The target is an HTH araC/xylS-type domain-containing protein from Legionellaceae.

Target sequence: MFHDQKLTIYKEIIQYLLDSTNFSLQRIANLANLSVAHLQLIHHFDRLPKESKVELNLLKLFTMVIDVEHKGKWKVGLLLK

Starting minibinder: SEEEELEEEMEIAKEMEKVIILLEKYIEKLEEEMEKEELSEEERREIRRLIRIRKNALSHARDFVEAVRRRL

The two are predicted to dock like this:
Amino acid sequence: MFHDQKLTIYKEIIQYLLDSTNFSLQRIANLANLSVAHLQLIHHFDRLPKESKVELNLLKLFTMVIDVEHKGKWKVGLLLK
Amino acid sequence: SEEEELEEEMEIAKEMEKVIILLEKYIEKLEEEMEKEELSEEERREIRRLIRIRKNALSHARDFVEAVRRRL
């Protein structure tokens, strides 16, 4: 329904997690309680998985990671000296 | 069903609203860090990159939430 808009957001989220943490795609999948295949569909193949839990879990993980970074040092991404 | 799909889109939109709030706060923090004169060129480049990525995501998230709201 809002396929292109949501897909763009989720690709940015996956890219953010890869860039701002030291997480592999496998680690991200584990933390979101998803499979690597779910993330690969979005990240590499530009397709939205049919299960809505994929979208919700990814958004919840992103919210948690941002919240942790906002409240304190997470990792390298903020480059505080 | 069509009703279940709309309910799922509304649930996703609620989570997206949380993302919007946090992205706004995080972008503000990064912009404050950019104003510090102690930053190396490497640090400035990384902060600028992070701001760009987050602003792009913010724009799309706002568009999605607005589109869902118009359907209600």

All structures and outcomes here are computed predictions, not experimental measurements.

The first candidate makes two edits in the binder's first helix, I12R and E15V. I12 rests against target E55 and L56, and E15 against target L59 and K60. Taken together, the edits are predicted to disfavor binding, so the starting design remains the parent. The candidate cannot be placed reliably on the target, leaving no contacts to explain the loss.

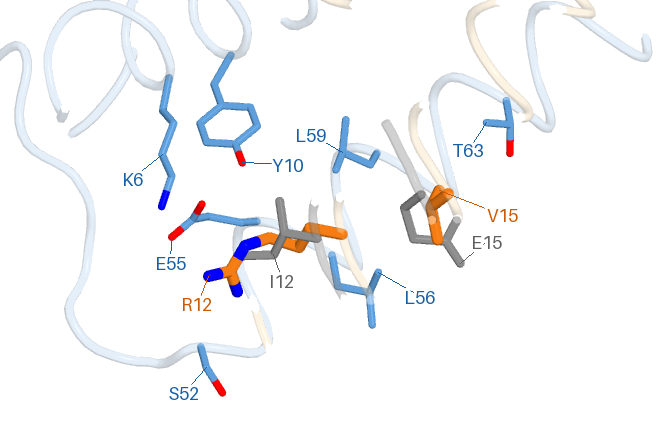
I12R and E15V near target E55, L56 and L59, with old side chains gray, new ones orange and target residues blue. These views use one predicted model apiece and draw its polar contacts as dashes; a bond that most other predictions lack is treated as absent in the text.

Next, H60N changes a second-helix histidine that touches target T8 and I9. Introduced into the parent, it produces no net change in predicted binding and is dropped. Asparagine reaches the same residues, suggesting that the ring is dispensable.

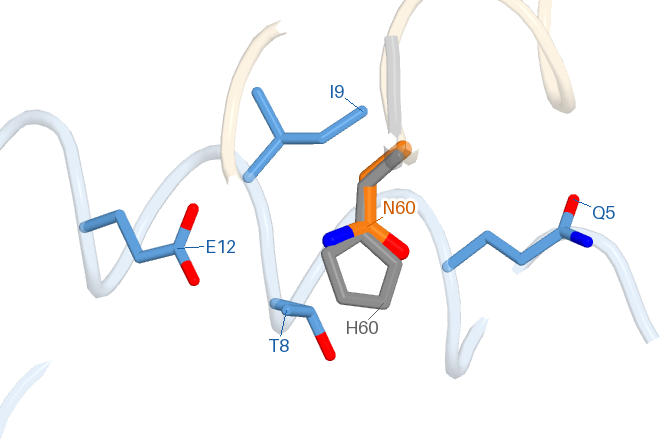
H60N beside target T8, I9 and E12.

Y26L, N56S and R71M come together. In the first helix, Y26 touches target Y16 and I66 and hydrogen-bonds to E69. In the second, N56 hydrogen-bonds to target E12, and R71 lies against target F2. This candidate is predicted to perform better than the parent and replaces it. L26 and M71 keep the packing, while both hydrogen bonds disappear. Nonpolar side chains may suit these greasy neighbors better, though no single edit can take the credit.

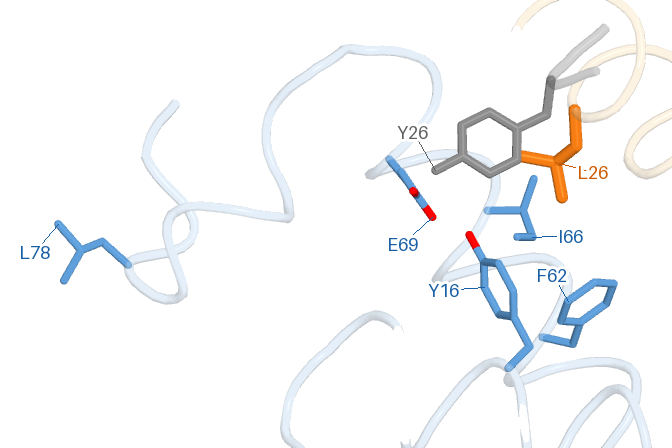
Y26L among target Y16, I66 and E69.

E9Y replaces a first-helix glutamate that forms a salt bridge with target K6. The prediction suggests much poorer binding, and the parent stays. Tyrosine settles against target F2, while binder V68 loses its contact with that ring. Breaking the charge pair and disturbing the packing probably both contribute.

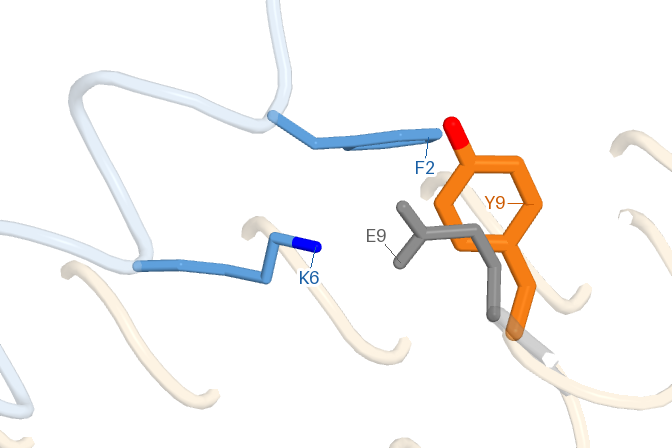
E9Y beside target F2 and K6.

The next candidate pairs E15V with A57Y. Binder E15 touches target L59 and K60, while A57, in the second helix, only grazes target I9 and E12. Together, the edits are predicted to disfavor binding strongly, and neither is kept. V15 retains only L59. Y57 hydrogen-bonds to the backbone of target E12 and presses against E12, Y16 and F62. Elsewhere, the binder gains contacts with target I66, E69 and H70, but its V19 leaves target L59. The bulky ring may force an awkward fit, although the contacts alone do not explain so large a loss.

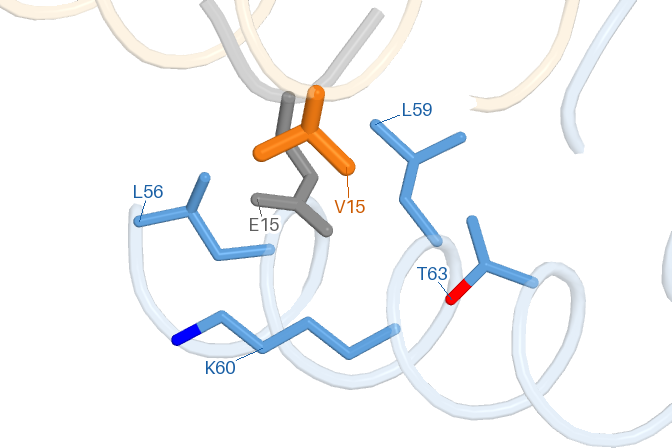
E15V near target L59 and K60.

A57I changes the same lightly engaged alanine by itself. Introduced into the parent, it produces a large gain in predicted binding and is carried forward. Isoleucine fits against target E12, I13, Y16 and F62. On the first helix, E15 gains a hydrogen bond to target T63, and L22 and L23 reach target D67 and I66 respectively, although V19 again leaves target L59. A branched hydrophobic side chain probably fills space that alanine leaves empty, without tyrosine's length or polar tip.

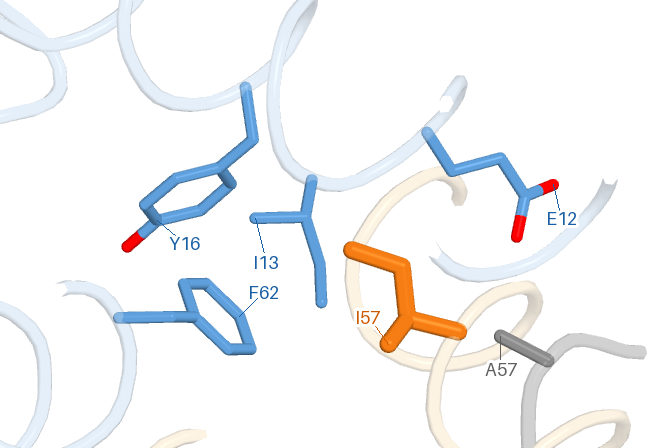
A57I among target E12, I13, Y16 and F62.

E11L, K29Q and E43V follow. In the first helix, E11 touches target L56 and K29 hydrogen-bonds to the backbone of target H70; E43, in the second, has no stable partner. The candidate is predicted to perform on par with the parent and is set aside. Q29 still bonds to H70, while L11 and V43 merely brush target L56 and L80, probably burying too little surface to help.

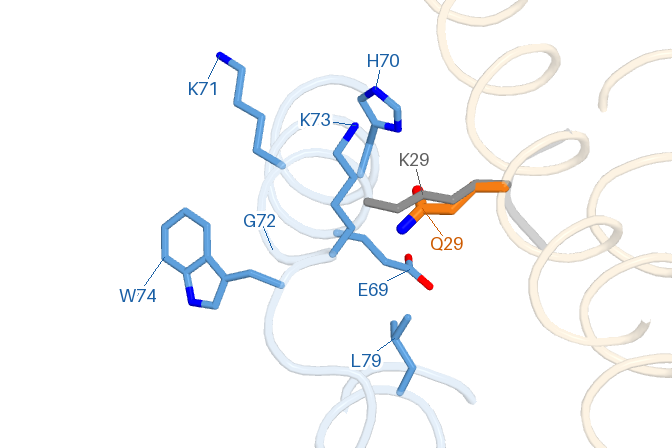
K29Q near target E69 and H70.

E8D shortens a first-helix side chain that touches target S52. The calculation suggests unchanged binding, so E8 stays. Aspartate preserves both charge and contact, which may explain the tie, and binder L50 picks up target V76 without evident benefit.

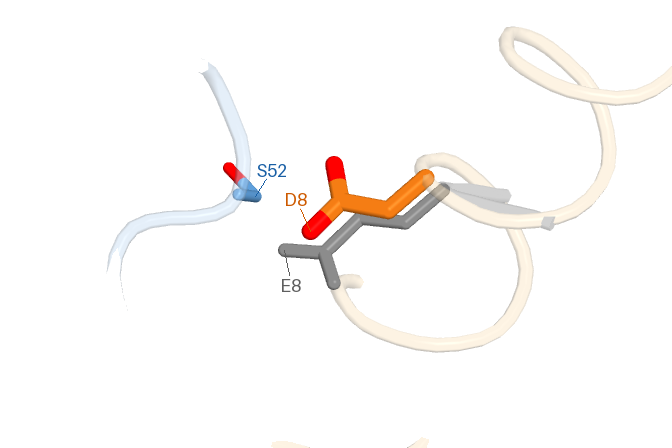
E8D beside target S52.

V19A trims a first-helix valine lying against target F62. Taken on its own, it appears neutral for predicted binding and is not adopted. Alanine still reaches F62, binder M16 meets target Y10, and binder R49 forms a salt bridge with target D19. Valine's extra bulk seems unnecessary.

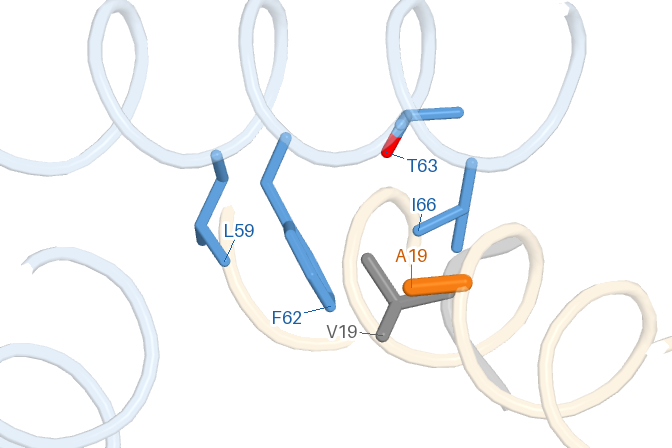
V19A among target L59, F62 and I66.

V19S revisits that valine, joined by L26T, whose leucine now rests against target E69. Introduced into the parent, the pair produces no net change in modelled binding and is dropped. S19 keeps target F62 and hydrogen-bonds to target T63, while T26 touches target H70. Binder L22 loses T63, so the new bond may simply offset lost packing.

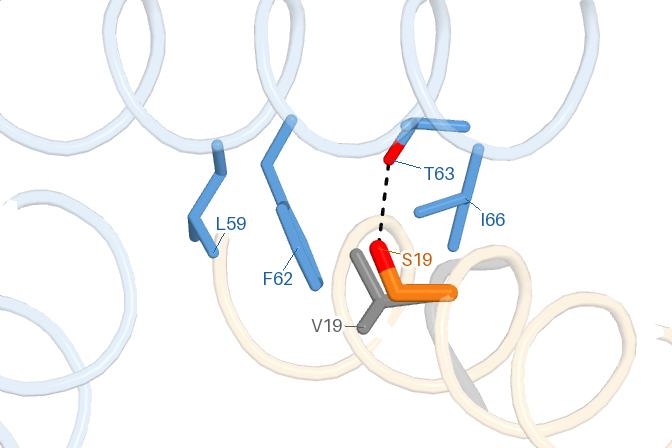
V19S beside target F62 and T63.

E46R and K55R both sit in the second helix, where E46 touches target L79 and K55 makes no lasting contact. Predicted binding is on par with the parent, which stays. R46 leans on target L80 and hydrogen-bonds to its backbone, while R55 remains free. Trading contacts near the end of the target chain seems to matter little.

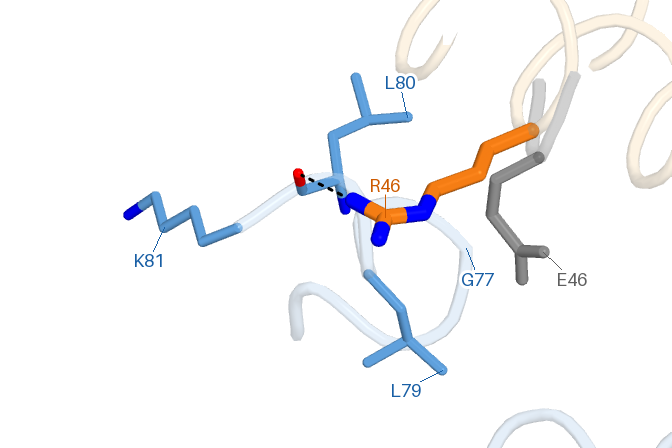
E46R near target L79 and L80.

Farther along that helix come A61L, F64L and V68R. A61 grazes target I9, F64 touches target F2 and K6, and V68 also meets F2. The prediction suggests unchanged binding, and none is kept. L61 now contacts target I9, L64 contacts target F2, Q5 and I9, and R68 stays on F2. Binder M16 trades target I9 for Y10, and binder E9 loses target F2. Packing appears redistributed rather than improved.

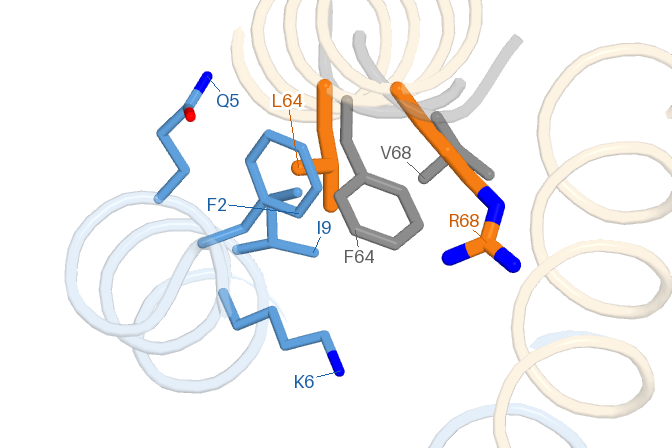
F64L and V68R around target F2, Q5, K6 and I9.

Another candidate combines E15V, L26I and E31K in the first helix. E15 currently touches target L56, L59 and K60 and hydrogen-bonds to T63; L26 meets target E69, and E31 has no regular partner. Taken together, the edits are predicted to be neutral for binding, so the parent stands. V15 keeps only L59, I26 spans target I66, E69 and H70, and K31 stays unengaged. Binder K18 also reaches target T63. Gains at position 26 may cancel losses at 15.

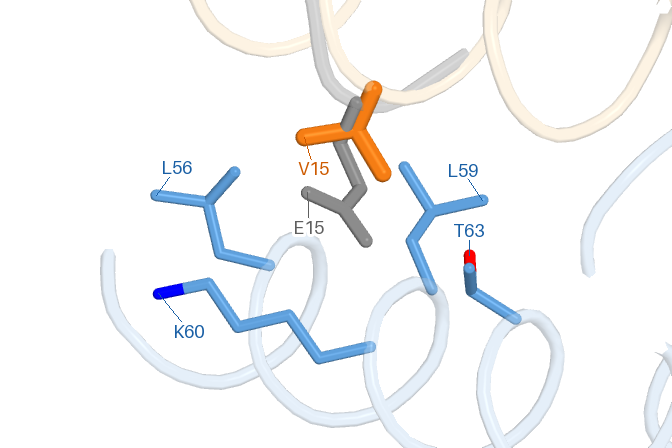
E15V among target L56, L59, K60 and T63.

E8D returns alongside L26E, changing residues that touch target S52 and E69 respectively. In the parent, they produce no net change in computed binding and are left behind. D8 keeps S52. E26 touches target E69 and H70, hydrogen-bonding to the histidine's side chain and backbone. Repulsion from the similarly charged E69 may offset those bonds, as may binder E15 losing target L56 and its bond to target T63.

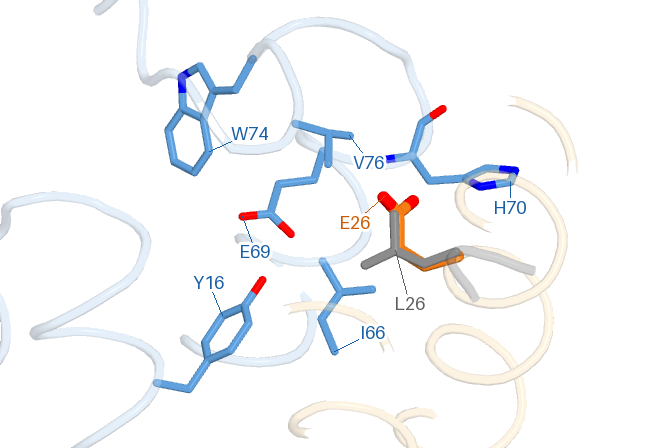
L26E near target E69 and H70.

L22I and L26I move the branch point of two first-helix side chains closer to the backbone. L22 touches target T63, I66 and D67, and L26 touches target E69. This candidate is predicted to perform better and becomes the parent. I22 keeps I66 and D67, I26 covers target I66, E69 and H70, and binder V19 also reaches I66. Closer packing around that hydrophobic target residue is a plausible cause, but neither edit is tested alone.

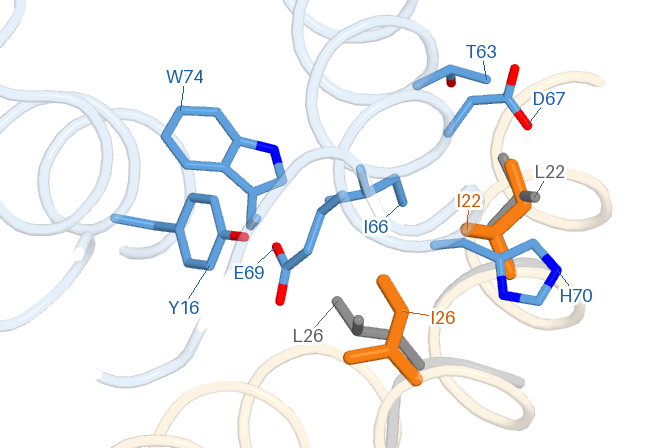
L22I and L26I around target I66, D67, E69 and H70.

I12H and I57V alter one isoleucine in each helix. I12 now touches target E55 and L59, and I57 touches target E12, Y16 and F62. The prediction suggests poorer binding, so both isoleucines stay. H12 meets target E55 and L56 but not L59, and V57 no longer reaches Y16. Binder E9, E15 and L23 also lose packing against target K6, L56 and F62 respectively. Reduced hydrophobic contact probably explains the loss, though either edit could be responsible.

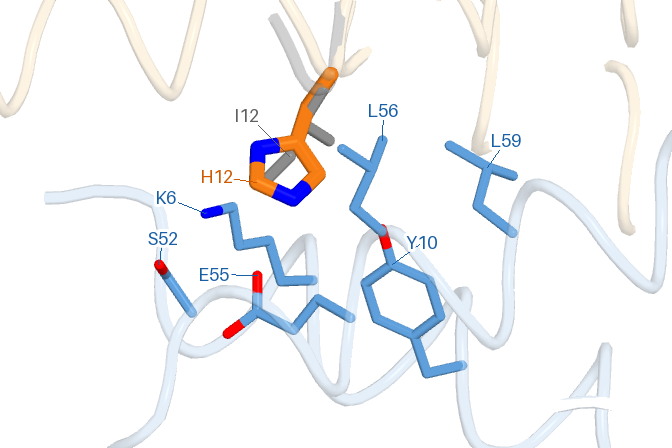
I12H near target E55, L56 and L59.

The best design overall carries L22I, Y26I (by way of leucine), N56S, A57I and R71M. It is predicted to bind far better than the start, with a confidently modelled interface.

Final sequence: SEEEELEEEMEIAKEMEKVIIILEKIIEKLEEEMEKEELSEEERREIRRLIRIRKSILSHARDFVEAVRRML

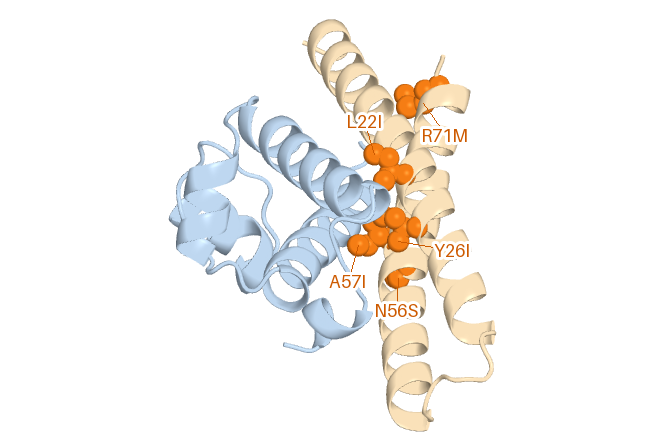
The final complex, with the target pale blue, the binder pale orange and side chains that differ from the start as orange spheres.

Against this target, the predictions favor well-fitted hydrophobic side chains on both binder helices. The clearest preference is isoleucine at binder position 57, facing target E12, Y16 and F62. Isoleucines at 22 and 26 are favored as a pair around target I66. Binder I12, M16 and L23 continue the nonpolar surface over target L59 and F62, while binder F64, A67, V68 and M71 surround target F2. Among polar contacts, the predictions favor keeping binder E9 paired with target K6. The final model also links binder R54 to target Y16 and E69, though that position is never varied. Binder position 19 tolerates smaller residues, and position 60 accepts asparagine.

The changes to avoid are tyrosine at binder position 9 and, less certainly because they come with other edits, arginine or histidine at 12 and tyrosine or valine at 57. Added hydrogen bonds do not reliably improve predicted binding; filling hydrophobic space with a side chain of suitable size and shape is the better-supported choice.